The target is a bacterial DUF2794 domain-containing protein.

Target sequence: MSSLIRLAEYRRQQRVVFFSRRELNQLLSLYSRRVMRGEWRDYAIDHRTGIAMFSVFRSSRERPLFSIAKRVPVTGPANEREAEYLLLNGRHRLRRTQALEDIIELLESGLRVVG

Starting binder: MSLEEIKKRLGELNAEIEYNRHPENEPISDEERKELEELLEEAARFLEEIGDEDDKRYLEARVKIGKNLLKQAQ

The two are predicted to dock like this:
């Protein structure tokens, strides 16, 4: 059985959420800027039903320092407003936004969190 | 290629390969794999000549990502 047929069926039935190529470029660029300072050592990307996760680790044996989630509802009609982005730290949701750029700016500057 | 062009193209290829790693997406083409291999070679040569420490470290990080992705894109 062709893997292309299995993948198409899987996507229709599961509604797996992916980061786009542009979003991945943004996330990996952020990681590259910070890993050079020794603050972040690894990342992981996971795509599953209704949510995609980008997690950053100080050590592979620890829980993530933070995660960035892209959440898209698995039910209902297609809608331009479906994707939202979450910044997570353990059990806490630190930011919710409609634009990934907001979370990236927050992680890079820190100063914008005060508002 | 200039340093800025290498940085930009490595970023684009790293993101493309990461996107294509998932079974729901098409695997990278042989052409994309070859392009990444060639670009990593060019970046390695550039790293030997870069004097700016920040540029060097940034390019090293992108090269490390690309090498890991090639190993996993079997």
């Amino acid at each position: 059985m062709s893997s292309l047929i299995r993948l198409a069926e899987y996507r229709r039935q599961q509604r797996v959420v992916f980061f786009s190529r542009r979003e991945l470029n943004q996330l990996l660029s952020l990681y590259s800027r910070r890993v050079m300072r020794g603050e972040w050592r690894d990342y992981a990307i996971d795509h599953r039903t209704g949510i995609a996760m980008f997690s950053v680790f100080r050590s592979s044996r620890e829980r993530p320092l933070f995660s960035i989630a892209k959440r898209v509802p698995v039910t209902g009609p297609a809608n331009e407003r479906e994707a939202e982005y979450l910044l997570l730290n353990g059990r806490h949701r630190l930011r919710r936004t409609q634009a990934l750029e907001d979370i990236i700016e927050l992680l890079e500057s820190g100063l914008r969190v005060v508002g | 290629m200039s340093l800025e062009e290498i940085k930009k193209r490595l970023g684009e290829l790293n993101a493309e390969i990461e996107y294509n790693r998932h079974p729901e997406n098409e695997p990278i083409s042989d052409e994309e794999r070859k392009e990444l291999e060639e670009l990593l070679e060019e970046a390695a040569r550039f790293l030997e000549e870069i004097g700016d420490e920040d540029d060097k470290r940034y390019l090293e990080a992108r090269v490390k990502i690309g090498k890991n992705l090639l190993k996993q894109a079997q």

Every structure and binding outcome here comes from prediction, and none has been measured.

The first mutant makes three swaps in the binder: Lys8 to Glu, Ile28 to Met and Gln72 to Glu. The modelled interface is plausibly more stable, and this becomes the working design. None of these positions, in helix 1, a loop and helix 3 respectively, keeps steady contact with the target before or after. The binder's Arg62 gains packing against the target's Leu28. A more negative binder may suit this arginine-rich target, but the contacts don't settle the cause.

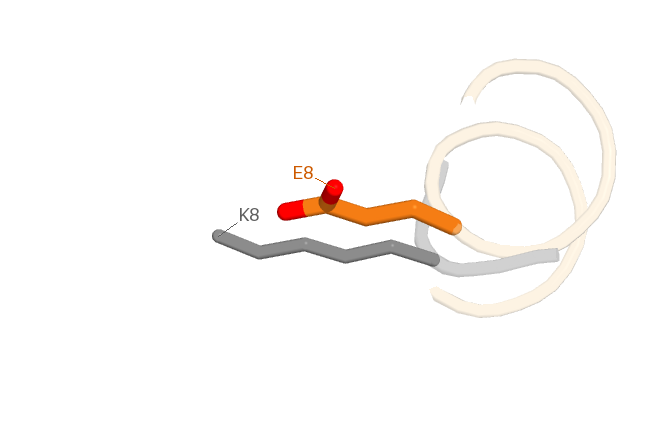
Lys8 to Glu, with no target residue near enough to draw; close-ups show the old side chain in gray, the new one in orange and target residues in blue. Here and below, any dashes link polar atoms that lie close in one sampled model; the text counts only contacts that most of the models share.

Glu16 to Ala with Asn20 to His is predicted to be unfavorable. Both sit in helix 1. Glu16 packs against the target's Arg21 and forms a salt bridge with it, whereas alanine is uncharged and hardly reaches it. Position 20 only grazes that arginine either way. The binder shifts, gaining some contacts and losing others, and the missing charge pair is a likely reason for the setback.

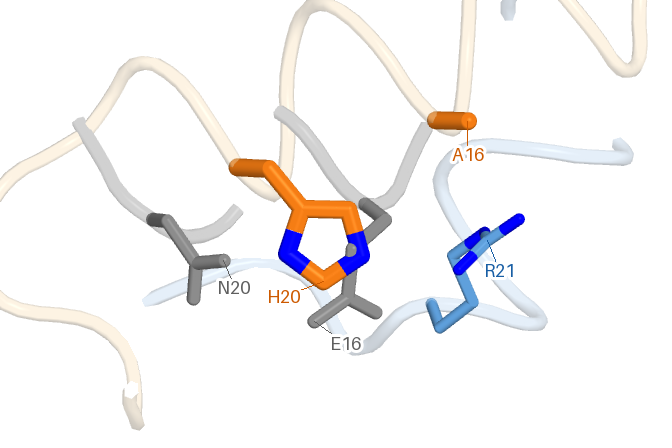
Glu16 to Ala and Asn20 to His beside the target's Arg21.

With Glu16 to Trp and Arg62 to Val, the predicted grip loosens sharply, and the binder has no reliable placement. In the working design, Arg62 reaches from helix 3 to hydrogen bond with the target's Asn25 and Ser29 and lie against Leu28 and Ser32. Valine is short and has no side-chain hydrogen bonds to offer, while tryptophan cannot replace the salt bridge at 16. Either loss could matter.

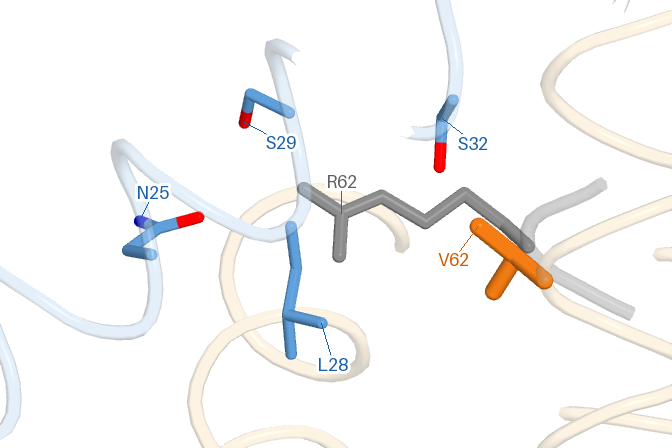
Arg62 to Val, overlaid on the earlier pose, with the target's Asn25, Leu28, Ser29 and Ser32.

The computed effect of Ala15 to Gly and Glu24 to Met is strongly detrimental, leaving the binding pose uncertain. Ala15 rests its methyl group against the target's Leu24 and Asn25. Glycine removes that group and tends to destabilize a helix. At the end of the same helix, methionine is a poor substitute for the hydrogen bond between the binder's Glu24 and the target's Tyr10.

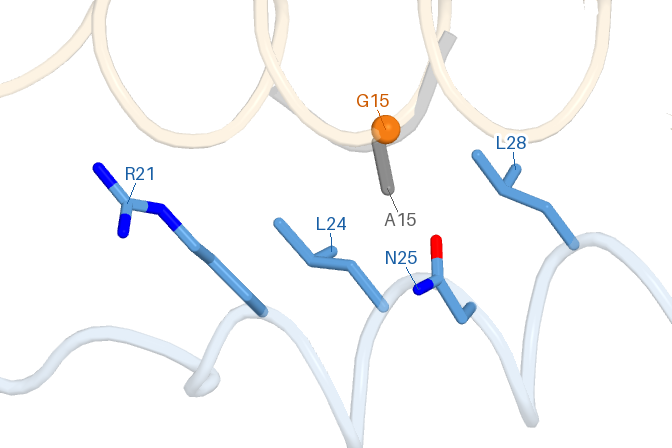
Ala15 to Gly near the target's Arg21, Leu24, Asn25 and Leu28.

Once Ala15 to Phe, Tyr19 to His and Arg62 to Gln are introduced, the design is predicted to be a much weaker binder, with no convincing pose. Phenylalanine may be too large for the space alanine fills. Histidine offers a smaller, more polar ring where Tyr19, also in helix 1, covers the target's Ser20, Arg21 and Leu24. Glutamine can hydrogen bond but lacks the reach of Arg62.

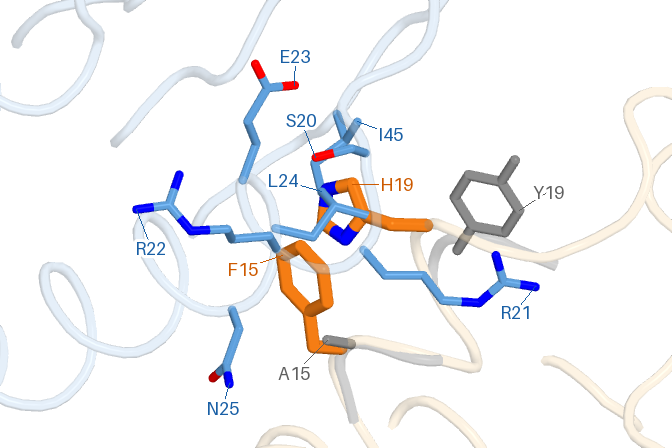
Ala15 to Phe and Tyr19 to His, overlaid on the earlier pose, with target residues including Ser20, Arg21, Leu24 and Asn25.

As a result of Glu18 to Asn, Tyr58 to Phe and Ile65 to Leu, predicted affinity falls steeply, and no dependable pose emerges. These swaps look conservative, but each alters a contact residue. Glu18 in helix 1 hydrogen bonds to the target's Tyr43 and packs against Ile45. In helix 3, Tyr58 lies against the target's Ser32 and Arg33, and Ile65 against Tyr31 and Tyr43. The shortened acid-to-amide change, the missing hydroxyl and the altered branching cannot be judged separately.

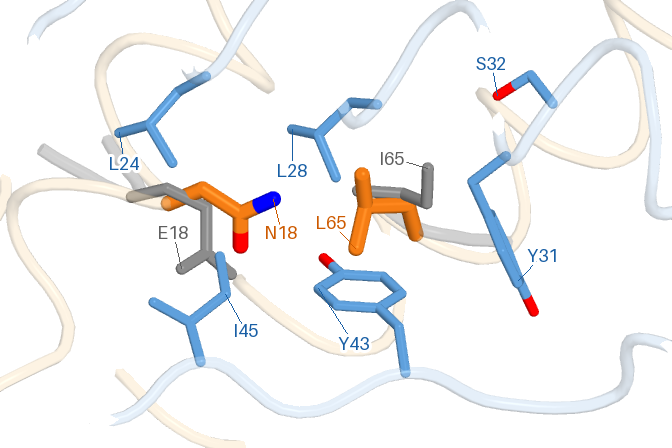
Glu18 to Asn and Ile65 to Leu, overlaid on the earlier pose, with target residues including Tyr31, Tyr43 and Ile45.

After Pro23 to Ala and Lys64 to Ala, the predicted interface is plausibly more stable, and both swaps enter the working design. Pro23 has no lasting target contact, but alanine packs against the target's Phe18. The binder's His22 leaves that ring, gaining contact with the target's Ile45 and a backbone hydrogen bond to Arg11, while Arg62 loses its packing on the target's Leu28. Removing proline may let the end of helix 1 settle better. Removing Lys64, which brushes the target's Arg41 from helix 3, may also ease a little charge repulsion.

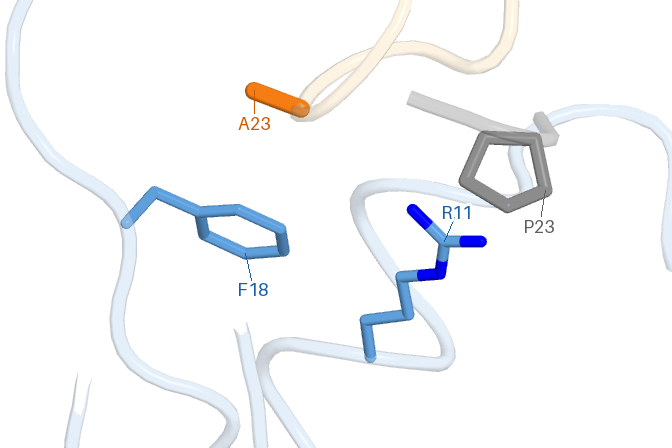
Pro23 to Ala, with the old binder overlaid on the new pose, beside the target's Arg11 and Phe18.

Ala15 to Val together with Tyr58 to Arg comes out as unfavorable in the prediction. Valine still touches the target's Leu24 and Asn25, but Arg58 contacts Met36 instead of Ser32 and Arg33. Elsewhere, Glu16 loses its packing on the target's Arg21, and Arg62 its hydrogen bond to Ser29. Extra bulk at 15 may nudge the binder out of place, and a positive charge seems ill suited to the neighborhood of the target's Arg33.

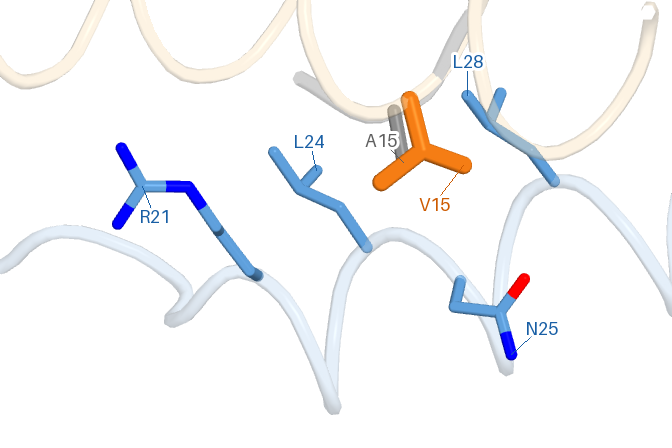
Ala15 to Val among the target's Arg21, Leu24, Asn25 and Leu28.

The modelled grip of the mutant carrying Tyr19 to Gln, Asp54 to Leu and Arg62 to Leu loosens greatly. Gln19 touches the same target residues as tyrosine, though without a broad aromatic face. In helix 3, Leu54 loses the contact aspartate makes with the target's Met36, and Leu62 packs against Ser32 but cannot hydrogen bond to Ser29. Touching the target is apparently not enough when the chemistry changes.

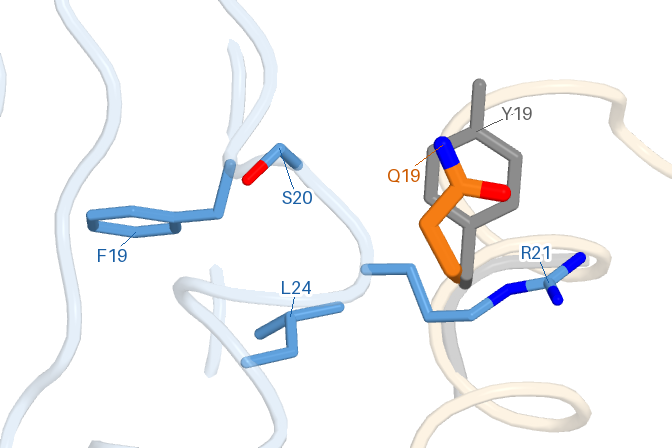
Tyr19 to Gln with the target's Phe19, Ser20, Arg21 and Leu24.

The effect of Ala15 to Ile and Asp54 to Arg on predicted binding is severely detrimental, and the pose becomes unreliable. Isoleucine brings a branched side chain to alanine's spot against the target's Leu24 and Asn25. Position 54, beside the target's Met36, turns from negative to positive near Arg33 and Arg37. Crowding and repulsion are both reasonable suspects.

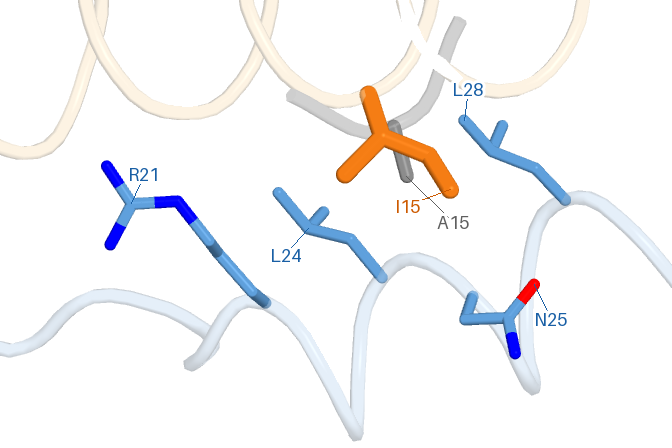
Ala15 to Ile near the target's Arg21, Leu24, Asn25 and Leu28.

With Glu16 to Tyr and Ala23 to Met in place, the design is expected to bind far more weakly, and it finds no well-defined position. Like alanine and tryptophan before it, tyrosine at 16 offers the target's Arg21 no negative charge. Methionine might also overfill the place where Ala23 meets the target's Phe18, though the lost salt bridge makes that hard to assess.

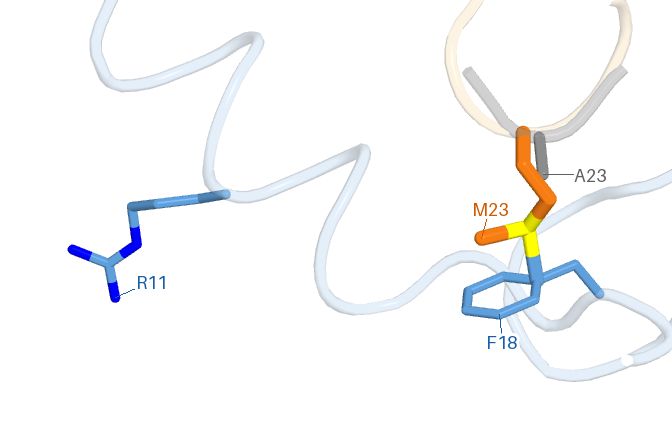
Ala23 to Met beside the target's Arg11 and Phe18.

Following Asn20 to Phe and Arg57 to Met, computed affinity drops heavily, with no trustworthy pose. Asn20 only skims the target's Arg21, and Arg57 in helix 3 packs against Met36, something methionine might be expected to manage. The old contacts don't explain so large a loss, although both mutants with a ring at position 20 have fared poorly.

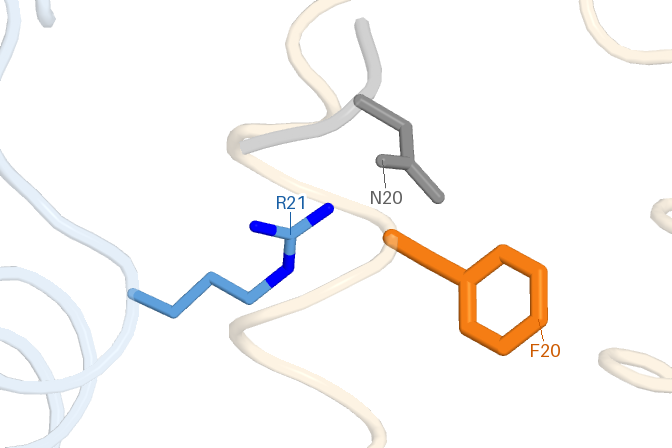
Asn20 to Phe, overlaid on the earlier pose, beside the target's Arg21.

The modelled interface after Gly11 to Asn and Ala15 to Ile is plausibly less stable. Position 11 in helix 1 scarcely touches the target's Asn25 in either form. Ile15 keeps contact with that asparagine but trades the target's Leu24 for Arg21. Glu16 loses its packing on Arg21 and Tyr58 on the target's Ser32, although Arg62 gains a hydrogen bond to that serine. Isoleucine can evidently be accommodated at 15, but seemingly at a cost to the surrounding fit.

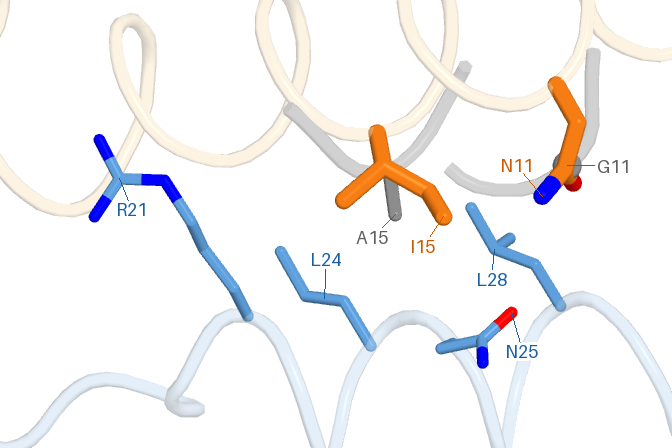
Ala15 to Ile and Gly11 to Asn with the target's Arg21, Leu24, Asn25 and Leu28.

For Glu18 to Gln with Tyr58 to Asn, the prediction is very unfavorable, and the binder's placement is in doubt. Glutamine matches the length of Glu18, but a neutral amide may be a weaker hydrogen-bond partner for the target's Tyr43. Asparagine lacks the ring that Tyr58 lays against the target's Ser32 and Arg33. Both positions change again together, so neither takes the blame alone.

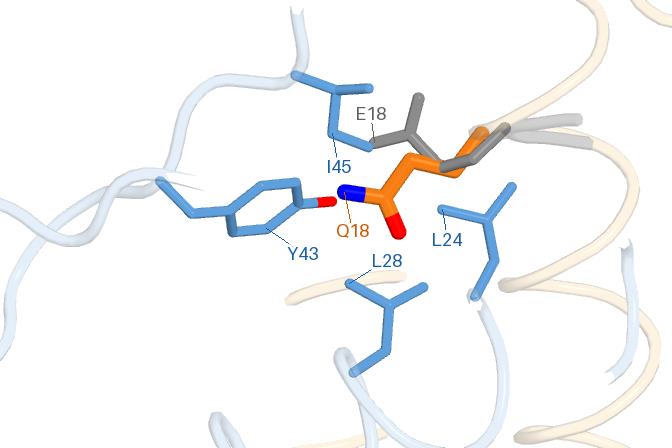
Glu18 to Gln, overlaid on the earlier pose, with the target's Leu24, Leu28, Tyr43 and Ile45.

Given Tyr19 to Gly and Arg62 to Gln, the binder's predicted hold slackens drastically, and no clear pose remains. Glycine removes the whole side chain that covers the target's Ser20, Arg21 and Leu24. Glutamine at 62 may be too short to preserve the hydrogen bond to the target's Ser29, so the mutant probably loses support on both helices.

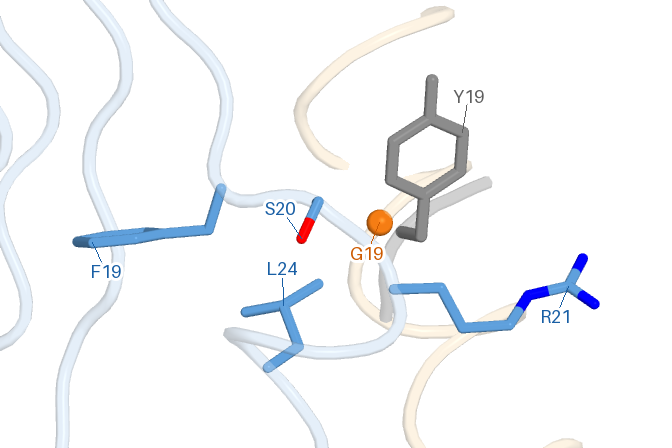
Tyr19 to Gly near the target's Phe19, Ser20, Arg21 and Leu24.

The predicted effect of Glu16 to Ser and Ile65 to Val is detrimental. Serine gives up the salt bridge and only just reaches the target's Arg21. Valine, one carbon smaller than isoleucine, still packs against the target's Tyr31. The contacts point mainly to position 16, though a thinner contact at 65 could contribute.

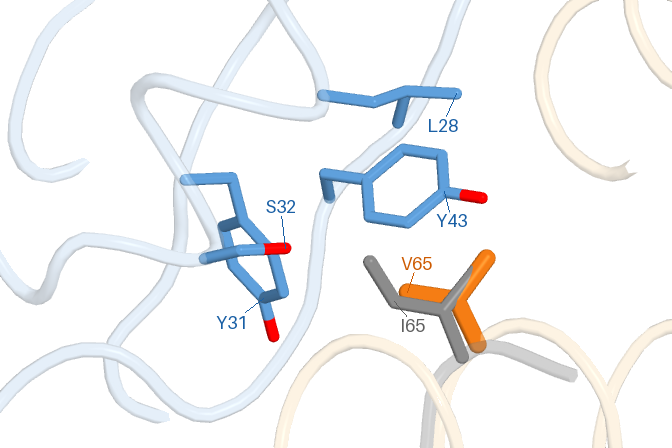
Ile65 to Val with the target's Leu28, Tyr31, Ser32 and Tyr43.

Once Asn14 to Gln and Glu26 to Gln are made, the design is predicted to be a much tighter binder, and it takes over as the working design. Position 14 in helix 1 only brushes the target's Leu28 before and after, and loop position 26 has no steady contact. Arg62 gains packing against the target's Leu28 and Ser32, while His22 loses its backbone hydrogen bond to Arg11. Glutamine favors helices more than asparagine does and may steady helix 1, but the direct contacts don't account for a gain this large.

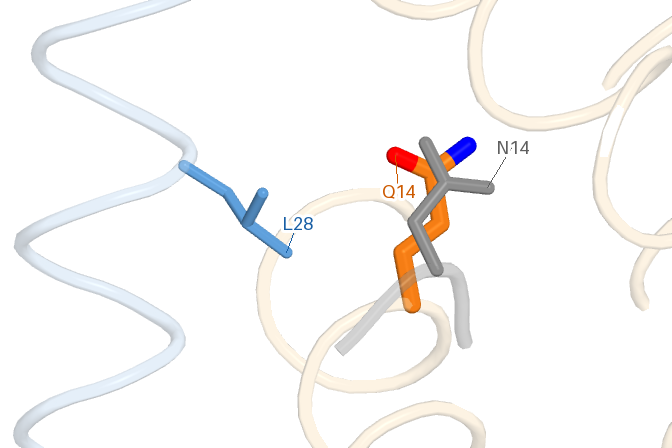
Asn14 to Gln beside the target's Leu28.

As a result of Glu16 to Ser, Tyr19 to Ile and His22 to Tyr, expected affinity decreases sharply, without a credible pose. The first two swaps take away the acid and the ring that meet the target's Arg21. His22, late in helix 1, packs against the target's Ile45 and His47 and makes a backbone hydrogen bond with the latter. A larger tyrosine could disturb that fit, but the other swaps may be enough to explain the result.

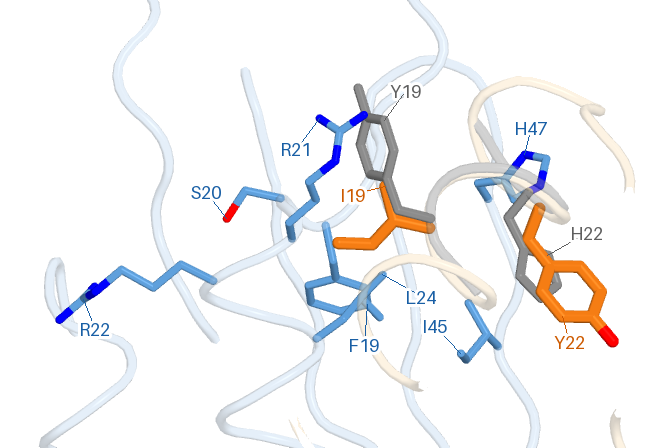
Tyr19 to Ile and His22 to Tyr, overlaid on the earlier pose, with target residues including Arg21, Leu24, Ile45 and His47.

After Gly11 to Arg, Glu16 to Asp and Arg57 to Leu, the predicted interface is plausibly about as stable as before, and the working design stays unchanged. The binder's new Arg11 packs against and hydrogen bonds to the target's Asn25. Asp16 keeps the salt bridge to Arg21, though not the packing. Leu57 lies against the target's Met36 and Arg37, removing a close approach between positive charges. Among other changes, Arg62 loses contact with the target's Leu28 and Ile65 with Tyr43, so gains and losses may cancel.

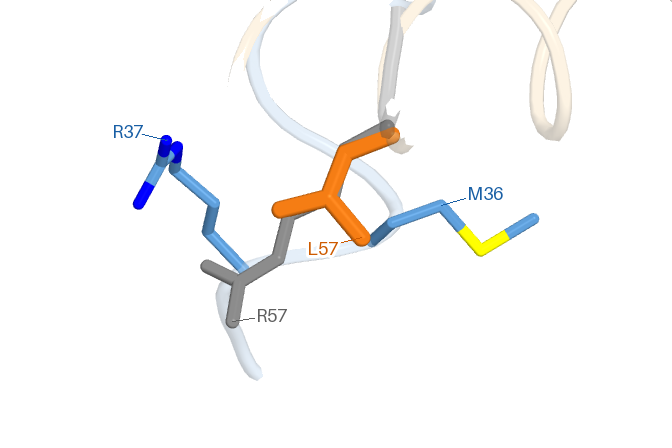
Arg57 to Leu beside the target's Met36 and Arg37.

The best design overall therefore carries Lys8 to Glu, Asn14 to Gln, Pro23 to Ala, Glu26 to Gln, Ile28 to Met, Lys64 to Ala and Gln72 to Glu. It is predicted to bind far better than the starting binder, with a confidently modelled interface.

Final binder: MSLEEIKERLGELQAEIEYNRHAENQPMSDEERKELEELLEEAARFLEEIGDEDDKRYLEARVAIGKNLLKEAQ

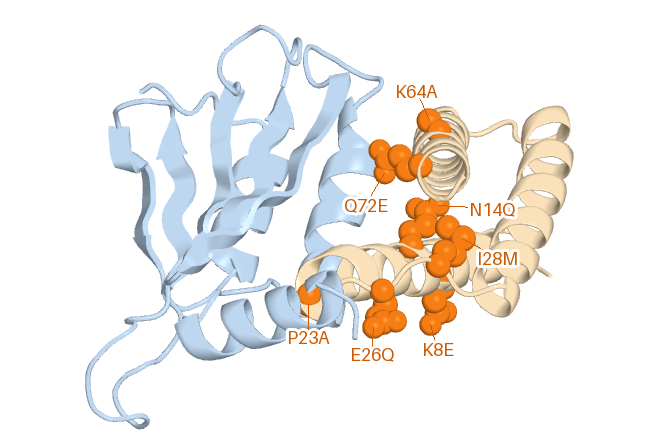
The final complex, with the target in pale blue, the binder in pale orange and side chains that differ from the start as orange spheres.

The predictions favor keeping the central contacts on two helices and refining their surroundings, although every mutant combines swaps, so each preference is an inference. On helix 1, they favor a small alanine at 15 against the target's Leu24 and Asn25, an acid at 16 for Arg21, glutamate at 18 for Tyr43, and tyrosine at 19 over Ser20, Arg21 and Leu24. At the helix end, His22 fits against the target's Ile45 and His47, Ala23 meets Phe18, and Glu24 pairs with Arg12.

On helix 3, the favored set is Asp54 in a salt bridge with the target's Arg37, Tyr58 against Ser32 and Arg33, Ala61 against Ser32, a long, hydrogen-bonding Arg62 for Ser29, and Ile65 against Tyr31 and Tyr43. Position 57, on the target's Met36, appears able to take either arginine or leucine.

The predictions argue against glycine or bulk at 15, losing the negative charge at 16 or 18, rings at 20, replacing Tyr19, Tyr58 or Arg62, and putting a positive charge at 54. The predicted gains all come from positions that initially touch the target lightly or not at all.